A phenylalanine on a surface loop is the most distinctive residue of this site, on a putative anti-sigma factor antagonist from Gordonia. The binder is a 65-residue minibinder.

Target sequence: MSLNASTSHTPFSTTTATAGVPRPTEPRPFTTSFCVQRFSGDIDMQTAADFALALDRVLGTSPEGVVLDLSQVGFFGSSGLSLLATFAADAGRHGIPVGVVGPRTVTRPIEACHLHTDLDIFETVDQAGSALADRLAG

Starting binder: MSPINQWYVEGLQRLAKEDPADFREAVLDQLEGVKGKKSPADQELREVLKRFIKEYPEVFPDLNN

Modelled complex:
Amino acid sequence: MSLNASTSHTPFSTTTATAGVPRPTEPRPFTTSFCVQRFSGDIDMQTAADFALALDRVLGTSPEGVVLDLSQVGFFGSSGLSLLATFAADAGRHGIPVGVVGPRTVTRPIEACHLHTDLDIFETVDQAGSALADRLAG
Amino acid sequence: MSPINQWYVEGLQRLAKEDPADFREAVLDQLEGVKGKKSPADQELREVLKRFIKEYPEVFPDLNN
Repeated sequence: MSLNASTSHTPFSTTTATAGVPRPTEPRPFTTSFCVQRFSGDIDMQTAADFALALDRVLGTSPEGVVLDLSQVGFFGSSGLSLLATFAADAGRHGIPVGVVGPRTVTRPIEACHLHTDLDIFETVDQAGSALADRLAG
Repeated sequence: MSPINQWYVEGLQRLAKEDPADFREAVLDQLEGVKGKKSPADQELREVLKRFIKEYPEVFPDLNN
């Protein structure tokens, strides 16, 4: 009675892996309450407005938890830190736990500003997801 | 100094006391990342980070000559 995984031979690479939802035999997926939002490039004064808009969109979906995946971010400056602080405070007011994944060039400034008291830092998206699921269950 | 940079600079000053090794890494990483950025606030941050190297010579002995 186990579900067989199907083998795919797509010669095209998938453009982006969205987090895997069950394939096409599509039972209606349960509403997942996590939002995983990925960023890349630099977050600086030139890109701060785009970062703010993306963070606002995440909260606008009313998630039960958020993972910000900054693993592909090259620079995370003071403007990004300020916007992240505002986001974490807003999420906290709504009872939404926040996890951040990223390289040390991202996580070191977060720790320097003591934002890790308002959000959690993880090494991988999978670790963040597991930790947030545990908080929501209990 | 811009309010955003003031807040971050105060955080770095606290880190310098609490964990000088991590403060060193934070300053050096940020200096590399801000290199070539042109906004006034990024330039201001760059200048503050350069001042930290001189203000904390015990943390940056290799860079103060």

All structures and binding outcomes here come from computation, not experiment.

At the start, the binder's first helix lies against the target's Ser78, Leu81, Pro109 and Cys113. Its second helix runs past the target's Arg108 to that phenylalanine, Phe75, and the following loop and third helix reach the target's Met45. Each design is compared with the template, the best binder so far.

## Design 1: Arg14 and Ala26

When arginine 14 to leucine and alanine 26 to tryptophan enter the template together, predicted binding declines. Arg14, in helix 1, only grazes the target's Ala112, Cys113 and His114, while Ala26, in helix 2, grazes its Arg108. The variant cannot be placed reliably, and neither swap can be blamed alone.

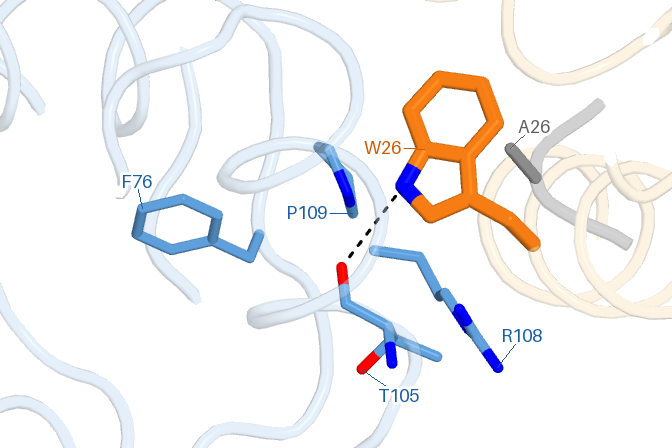
Alanine 26 to tryptophan near the target's Arg108 and Pro109, with the old side chain gray, the new one orange and target residues blue. The close-ups each come from a single predicted structure, whose polar contacts are dashed; some don't hold up in repeat predictions, and the text doesn't count them.

## Design 2: Trp7

Tryptophan 7 to arginine versus the template: the predicted advantage goes to the variant. In helix 1, tryptophan covers the target's Leu81, Ser82, Ala85, Cys113 and Leu115. Arginine keeps only Cys113 but hydrogen-bonds to its backbone. The binder's Ile4 gains the target's Leu81 and Cys113, while its Tyr8 trades Ser78 and Leu81 for Ala112. The helix seems to reseat around a new polar anchor. This becomes the template.

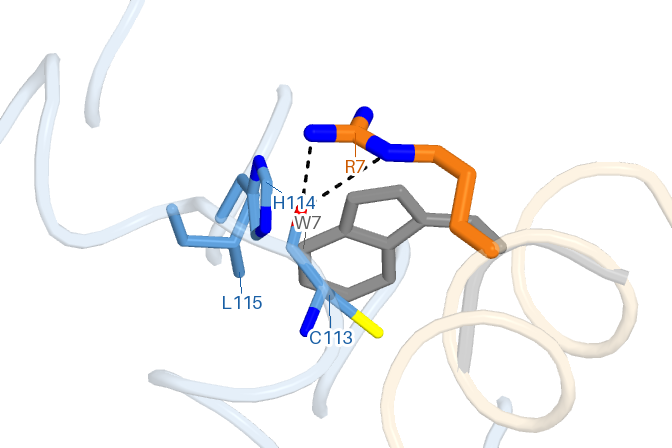
Tryptophan 7 to arginine by the target's Cys113, His114 and Leu115, with the old binder laid onto the new pose.

## Design 3: Lys37

With lysine 37 to serine, modelled engagement of the target wanes. From the binder's loop, lysine forms salt bridges with the target's Asp42 and Asp44 and rests on Phe75. Serine makes no lasting contact, probably for lack of both reach and charge.

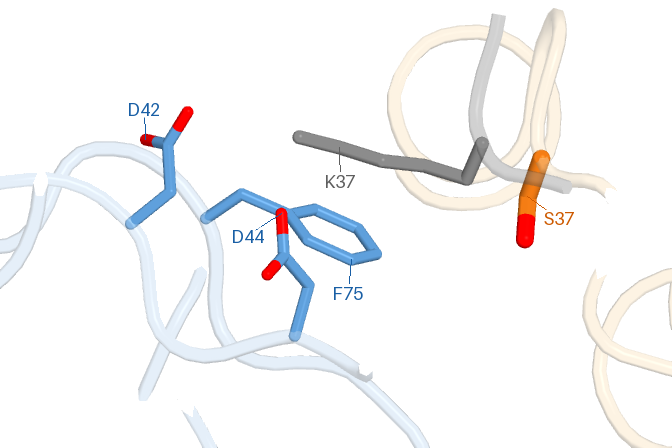
Lysine 37 to serine near the target's Asp42, Asp44 and Phe75.

## Design 4: Gly33

The model suggests that glycine 33 to glutamine leaves recognition of the target about the same. Glycine, in helix 2, hardly meets the target's Phe75, whereas glutamine packs against both Phe75 and Thr105. The binder's Ala26 also gains Arg108, but its Asp29 loses Thr105 and its Lys37 loses the bridge to Asp44. Gains and losses may cancel, and the template stays.

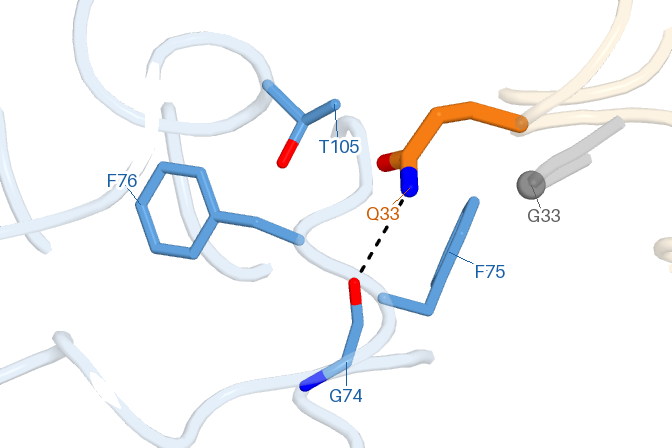
Glycine 33 to glutamine beside the target's Phe75 and Thr105.

## Design 5: Asp42

I'd call the binder's aspartate 42 to serine a heavy loser for predicted binding. This helix 3 aspartate hydrogen-bonds to the backbone of the target's Ser78, and with serine no dependable complex emerges. A carboxylate suits exposed backbone amides near the start of a helix, and a short, neutral hydroxyl is probably a poor substitute.

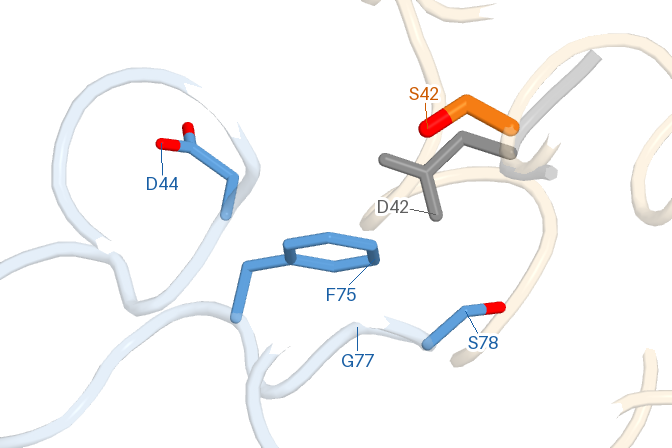
Aspartate 42 to serine near the target's Gly77 and Ser78, with the variant laid onto the earlier pose.

## Design 6: Ala26

When alanine 26 to glutamine is introduced, computed binding declines. Glutamine reaches further, lying against the target's Arg108 and Pro109. However, the binder's Asp29 loses Thr105, and its Lys37 loses the bridge to the target's Asp42. The extra bulk may nudge helix 2 out of place.

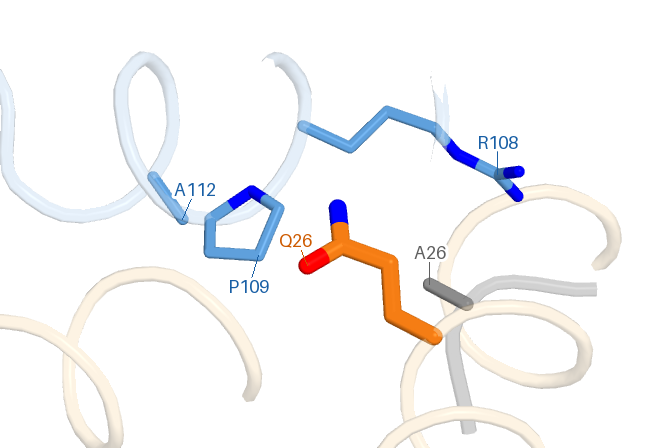
Alanine 26 to glutamine by the target's Arg108, Pro109 and Ala112.

## Design 7: Gly11

Glycine 11 to glutamate versus the template: the prediction strongly favors the template. This helix 1 glycine just brushes the target's Ala112, and the variant has no trustworthy pose. There may be too little room here for a large, charged side chain.

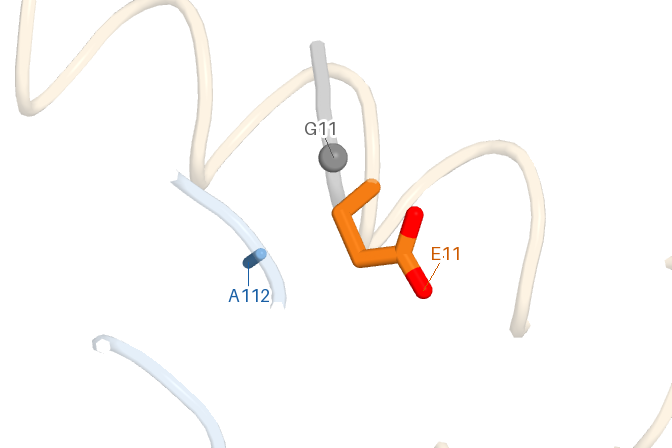
Glycine 11 to glutamate opposite the target's Ala112.

## Design 8: Arg7

Predicted engagement weakens with arginine 7 to serine. Arginine packs against the target's Cys113 and bonds to its backbone, while the serine variant's placement is uncertain. Serine is presumably too short to do the same, which suggests that simply removing tryptophan's bulk does not explain the earlier gain.

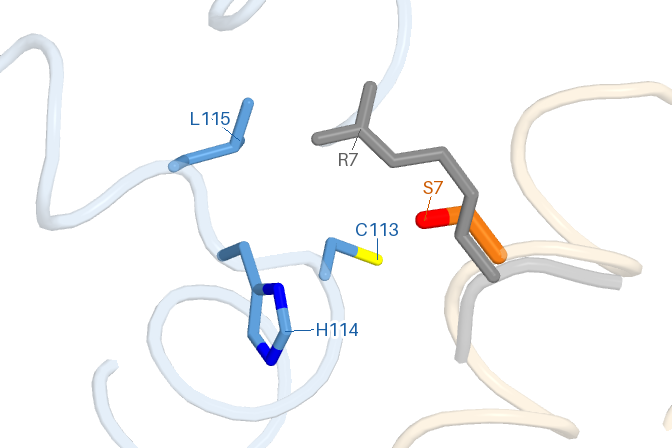
Arginine 7 to serine near the target's Cys113, His114 and Leu115.

## Design 9: Lys37

The model suggests that lysine 37 to leucine hinders recognition. Leucine cannot form lysine's salt bridges to the target's Asp42 and Asp44, and it does not hold on to Phe75 either. As with serine, lost reach or charge is the likely cause, and hydrophobicity does not compensate.

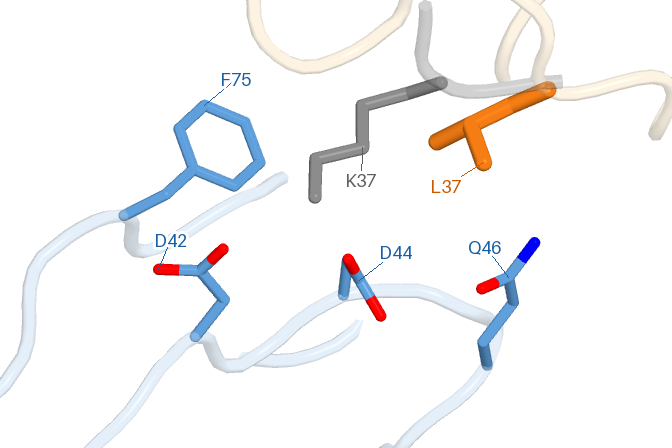
Lysine 37 to leucine near the target's Asp42, Asp44 and Phe75.

## Design 10: Tyr8

I'd call tyrosine 8 to valine a major setback for predicted binding. The tyrosine extends from helix 1 over the target's Pro109, Ala112 and Cys113, and with valine the model finds no convincing arrangement. A small, branched side chain probably cannot cover this nonpolar patch, and valine is also less at home in a helix.

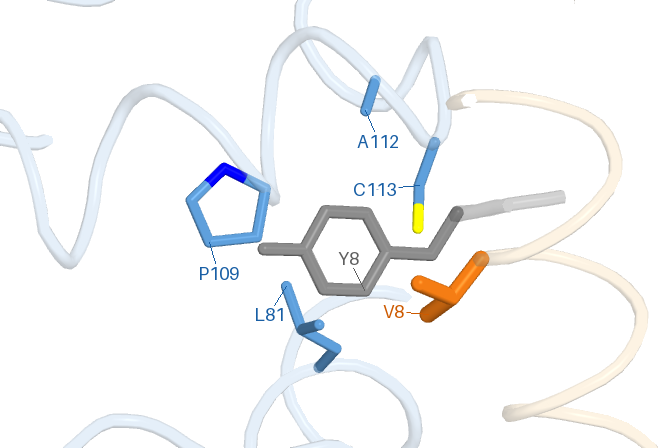
Tyrosine 8 to valine against the target's Leu81, Pro109, Ala112 and Cys113.

## Design 11: Leu45

When the binder's leucine 45 becomes phenylalanine, expected binding falls sharply. This helix 3 leucine scarcely reaches the target's Ser78, and the variant has no reliable pose. So slight a contact does not explain the drop, though the ring might crowd the interface or the binder's own core.

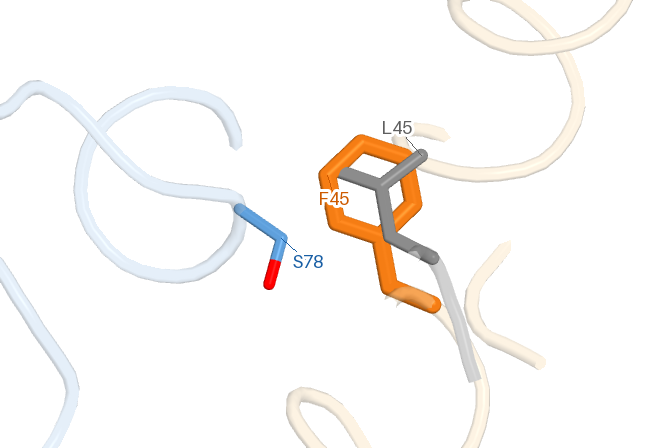
Leucine 45 to phenylalanine near the target's Ser78.

## Design 12: Tyr8 and Ala41

Tyrosine 8 to phenylalanine plus alanine 41 to glutamate, versus the template: predicted advantage to the template. Phenylalanine keeps the packing on the target's Pro109, Ala112 and Cys113. In helix 3, alanine grazes the target's Ser78, whereas glutamate finds no stable partner. The binder's Gln30 gains Phe75 and a backbone hydrogen bond to Phe76. These contacts leave the decline unexplained, and either swap could be responsible.

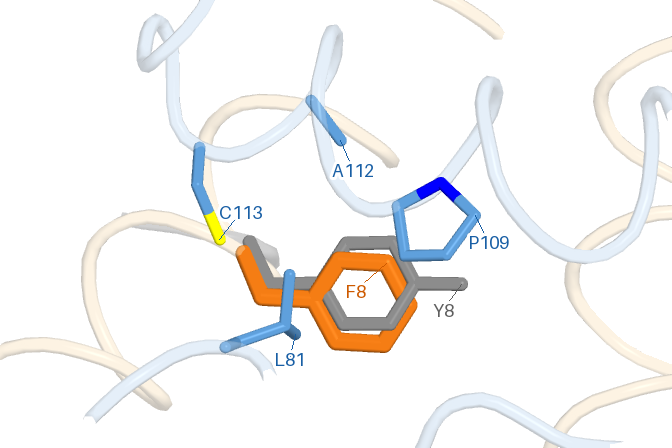
Tyrosine 8 to phenylalanine by the target's Pro109, Ala112 and Cys113.

## Design 13: Asp29 and Ser39

With aspartate 29 to glutamate and serine 39 to aspartate, modelled engagement intensifies greatly. In helix 2, the longer glutamate still packs against the target's Thr105 but exchanges a hydrogen bond there for a salt bridge with Arg108. Loop position 39 stays against the target's Met45, now joined by the binder's Pro40, while Arg14 loses a backbone bond to the target's Ala112. The bridge and the extra packing are both plausible contributors, but the swaps are not tested separately. Both pass into the template.

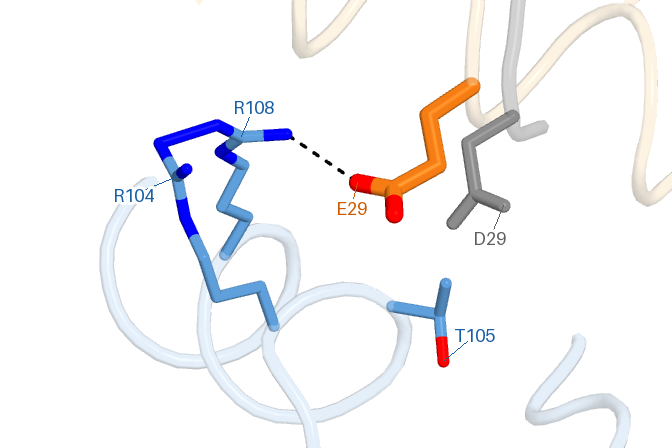
Aspartate 29 to glutamate near the target's Arg104, Thr105 and Arg108.

## Design 14: Ile4

The model suggests that isoleucine 4 to threonine severely hinders recognition. From helix 1, isoleucine spans the target's Ser78, Leu81, Ser82 and Cys113. Threonine hydrogen-bonds to Ser82 but gives up Ser78 and Cys113. The binder's Arg14 regains its bond to Ala112, and its Pro40 leaves Met45. The new hydrogen bonds apparently cannot repay the lost packing.

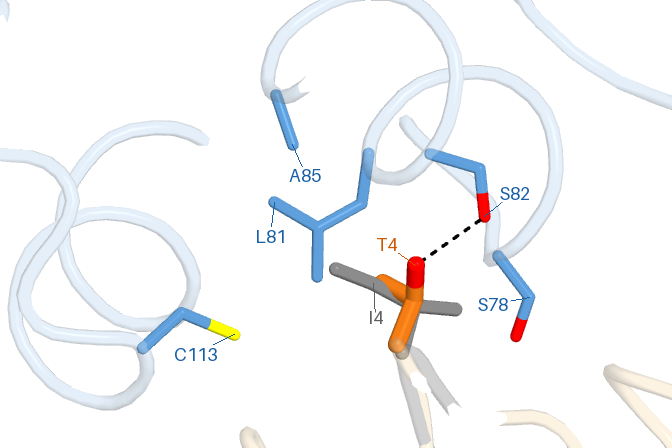
Isoleucine 4 to threonine among the target's Ser78, Leu81, Ser82 and Cys113.

## Design 15: Arg7 and Tyr8

I'd call arginine 7 to isoleucine with tyrosine 8 to phenylalanine a big loser for computed binding. Isoleucine touches the target's Cys113, but its side chain cannot hydrogen-bond to the backbone. Phenylalanine again preserves the ring's contacts, and the binder's Gln30 gains a backbone bond to the target's Thr105. The lost Cys113 bond is a natural suspect, although the missing tyrosine hydroxyl could also matter.

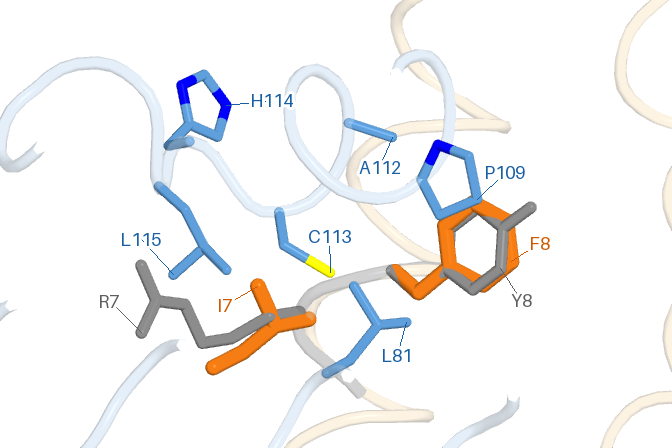
Arginine 7 to isoleucine and tyrosine 8 to phenylalanine around the target's Pro109, Ala112, Cys113 and His114.

## Design 16: Gly33

When glycine 33 to glutamine is introduced into the current template, predicted binding improves. Glutamine again turns a glancing contact into packing on the target's Phe75 and Thr105. The binder's Asp22 loses its bridge to Arg104, and its Lys37 loses those to the target's Asp42 and Asp44. Why does a previously neutral swap help now? Perhaps the binder's Glu29, paired with Arg108, tolerates a neighbor at Thr105 better than Asp29 does. The swap is kept.

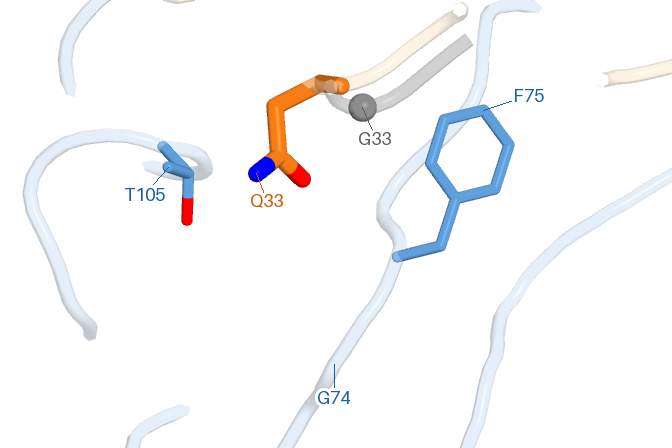
Glycine 33 to glutamine by the target's Gly74, Phe75 and Thr105.

## What the target wants

The best design overall carries Arg7, Glu29, Gln33 and Asp39. It has a confidently modelled interface and is predicted to bind far better than the starting binder.

Final binder: MSPINQRYVEGLQRLAKEDPADFREAVLEQLEQVKGKKDPADQELREVLKRFIKEYPEVFPDLNN

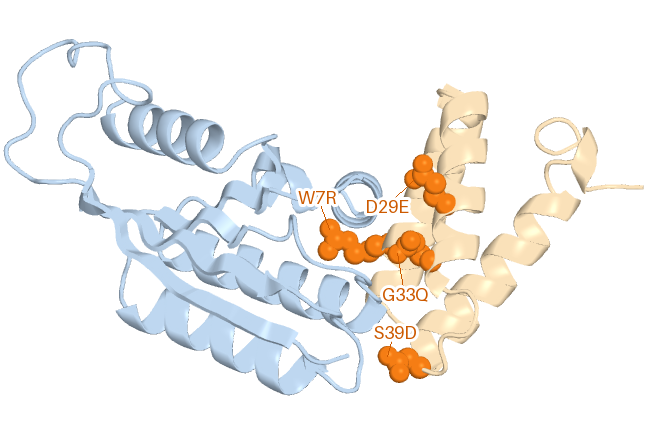
The whole final complex, with the target pale blue, the binder pale orange and side chains that differ from the start as orange spheres.

In helix 1, the predictions favor a sizeable hydrophobic side chain at position 4 against the target's Leu81 and Cys113, arginine at 7 to reach the Cys113 backbone, and tyrosine at 8 over Pro109 and Ala112.

In helix 2, they favor acidic residues at 22 and 29 facing the target's Arg108, with Gln33 and Val34 against its Phe75. Glu29 is supported only together with Asp39, which sits with Pro40 against the target's Met45, and Gln33 helps only once that pair is present. Lysine remains the preference at 37, where it still touches Phe75 although its salt bridges prove dispensable. The binder's Asp42 appears to anchor helix 3 at the target's Ser78.

The predictions argue against shortening positions 4, 7, 8, 37 and 42, and against adding bulk at 11, 26 and 45, where a faint contact need not mean spare room.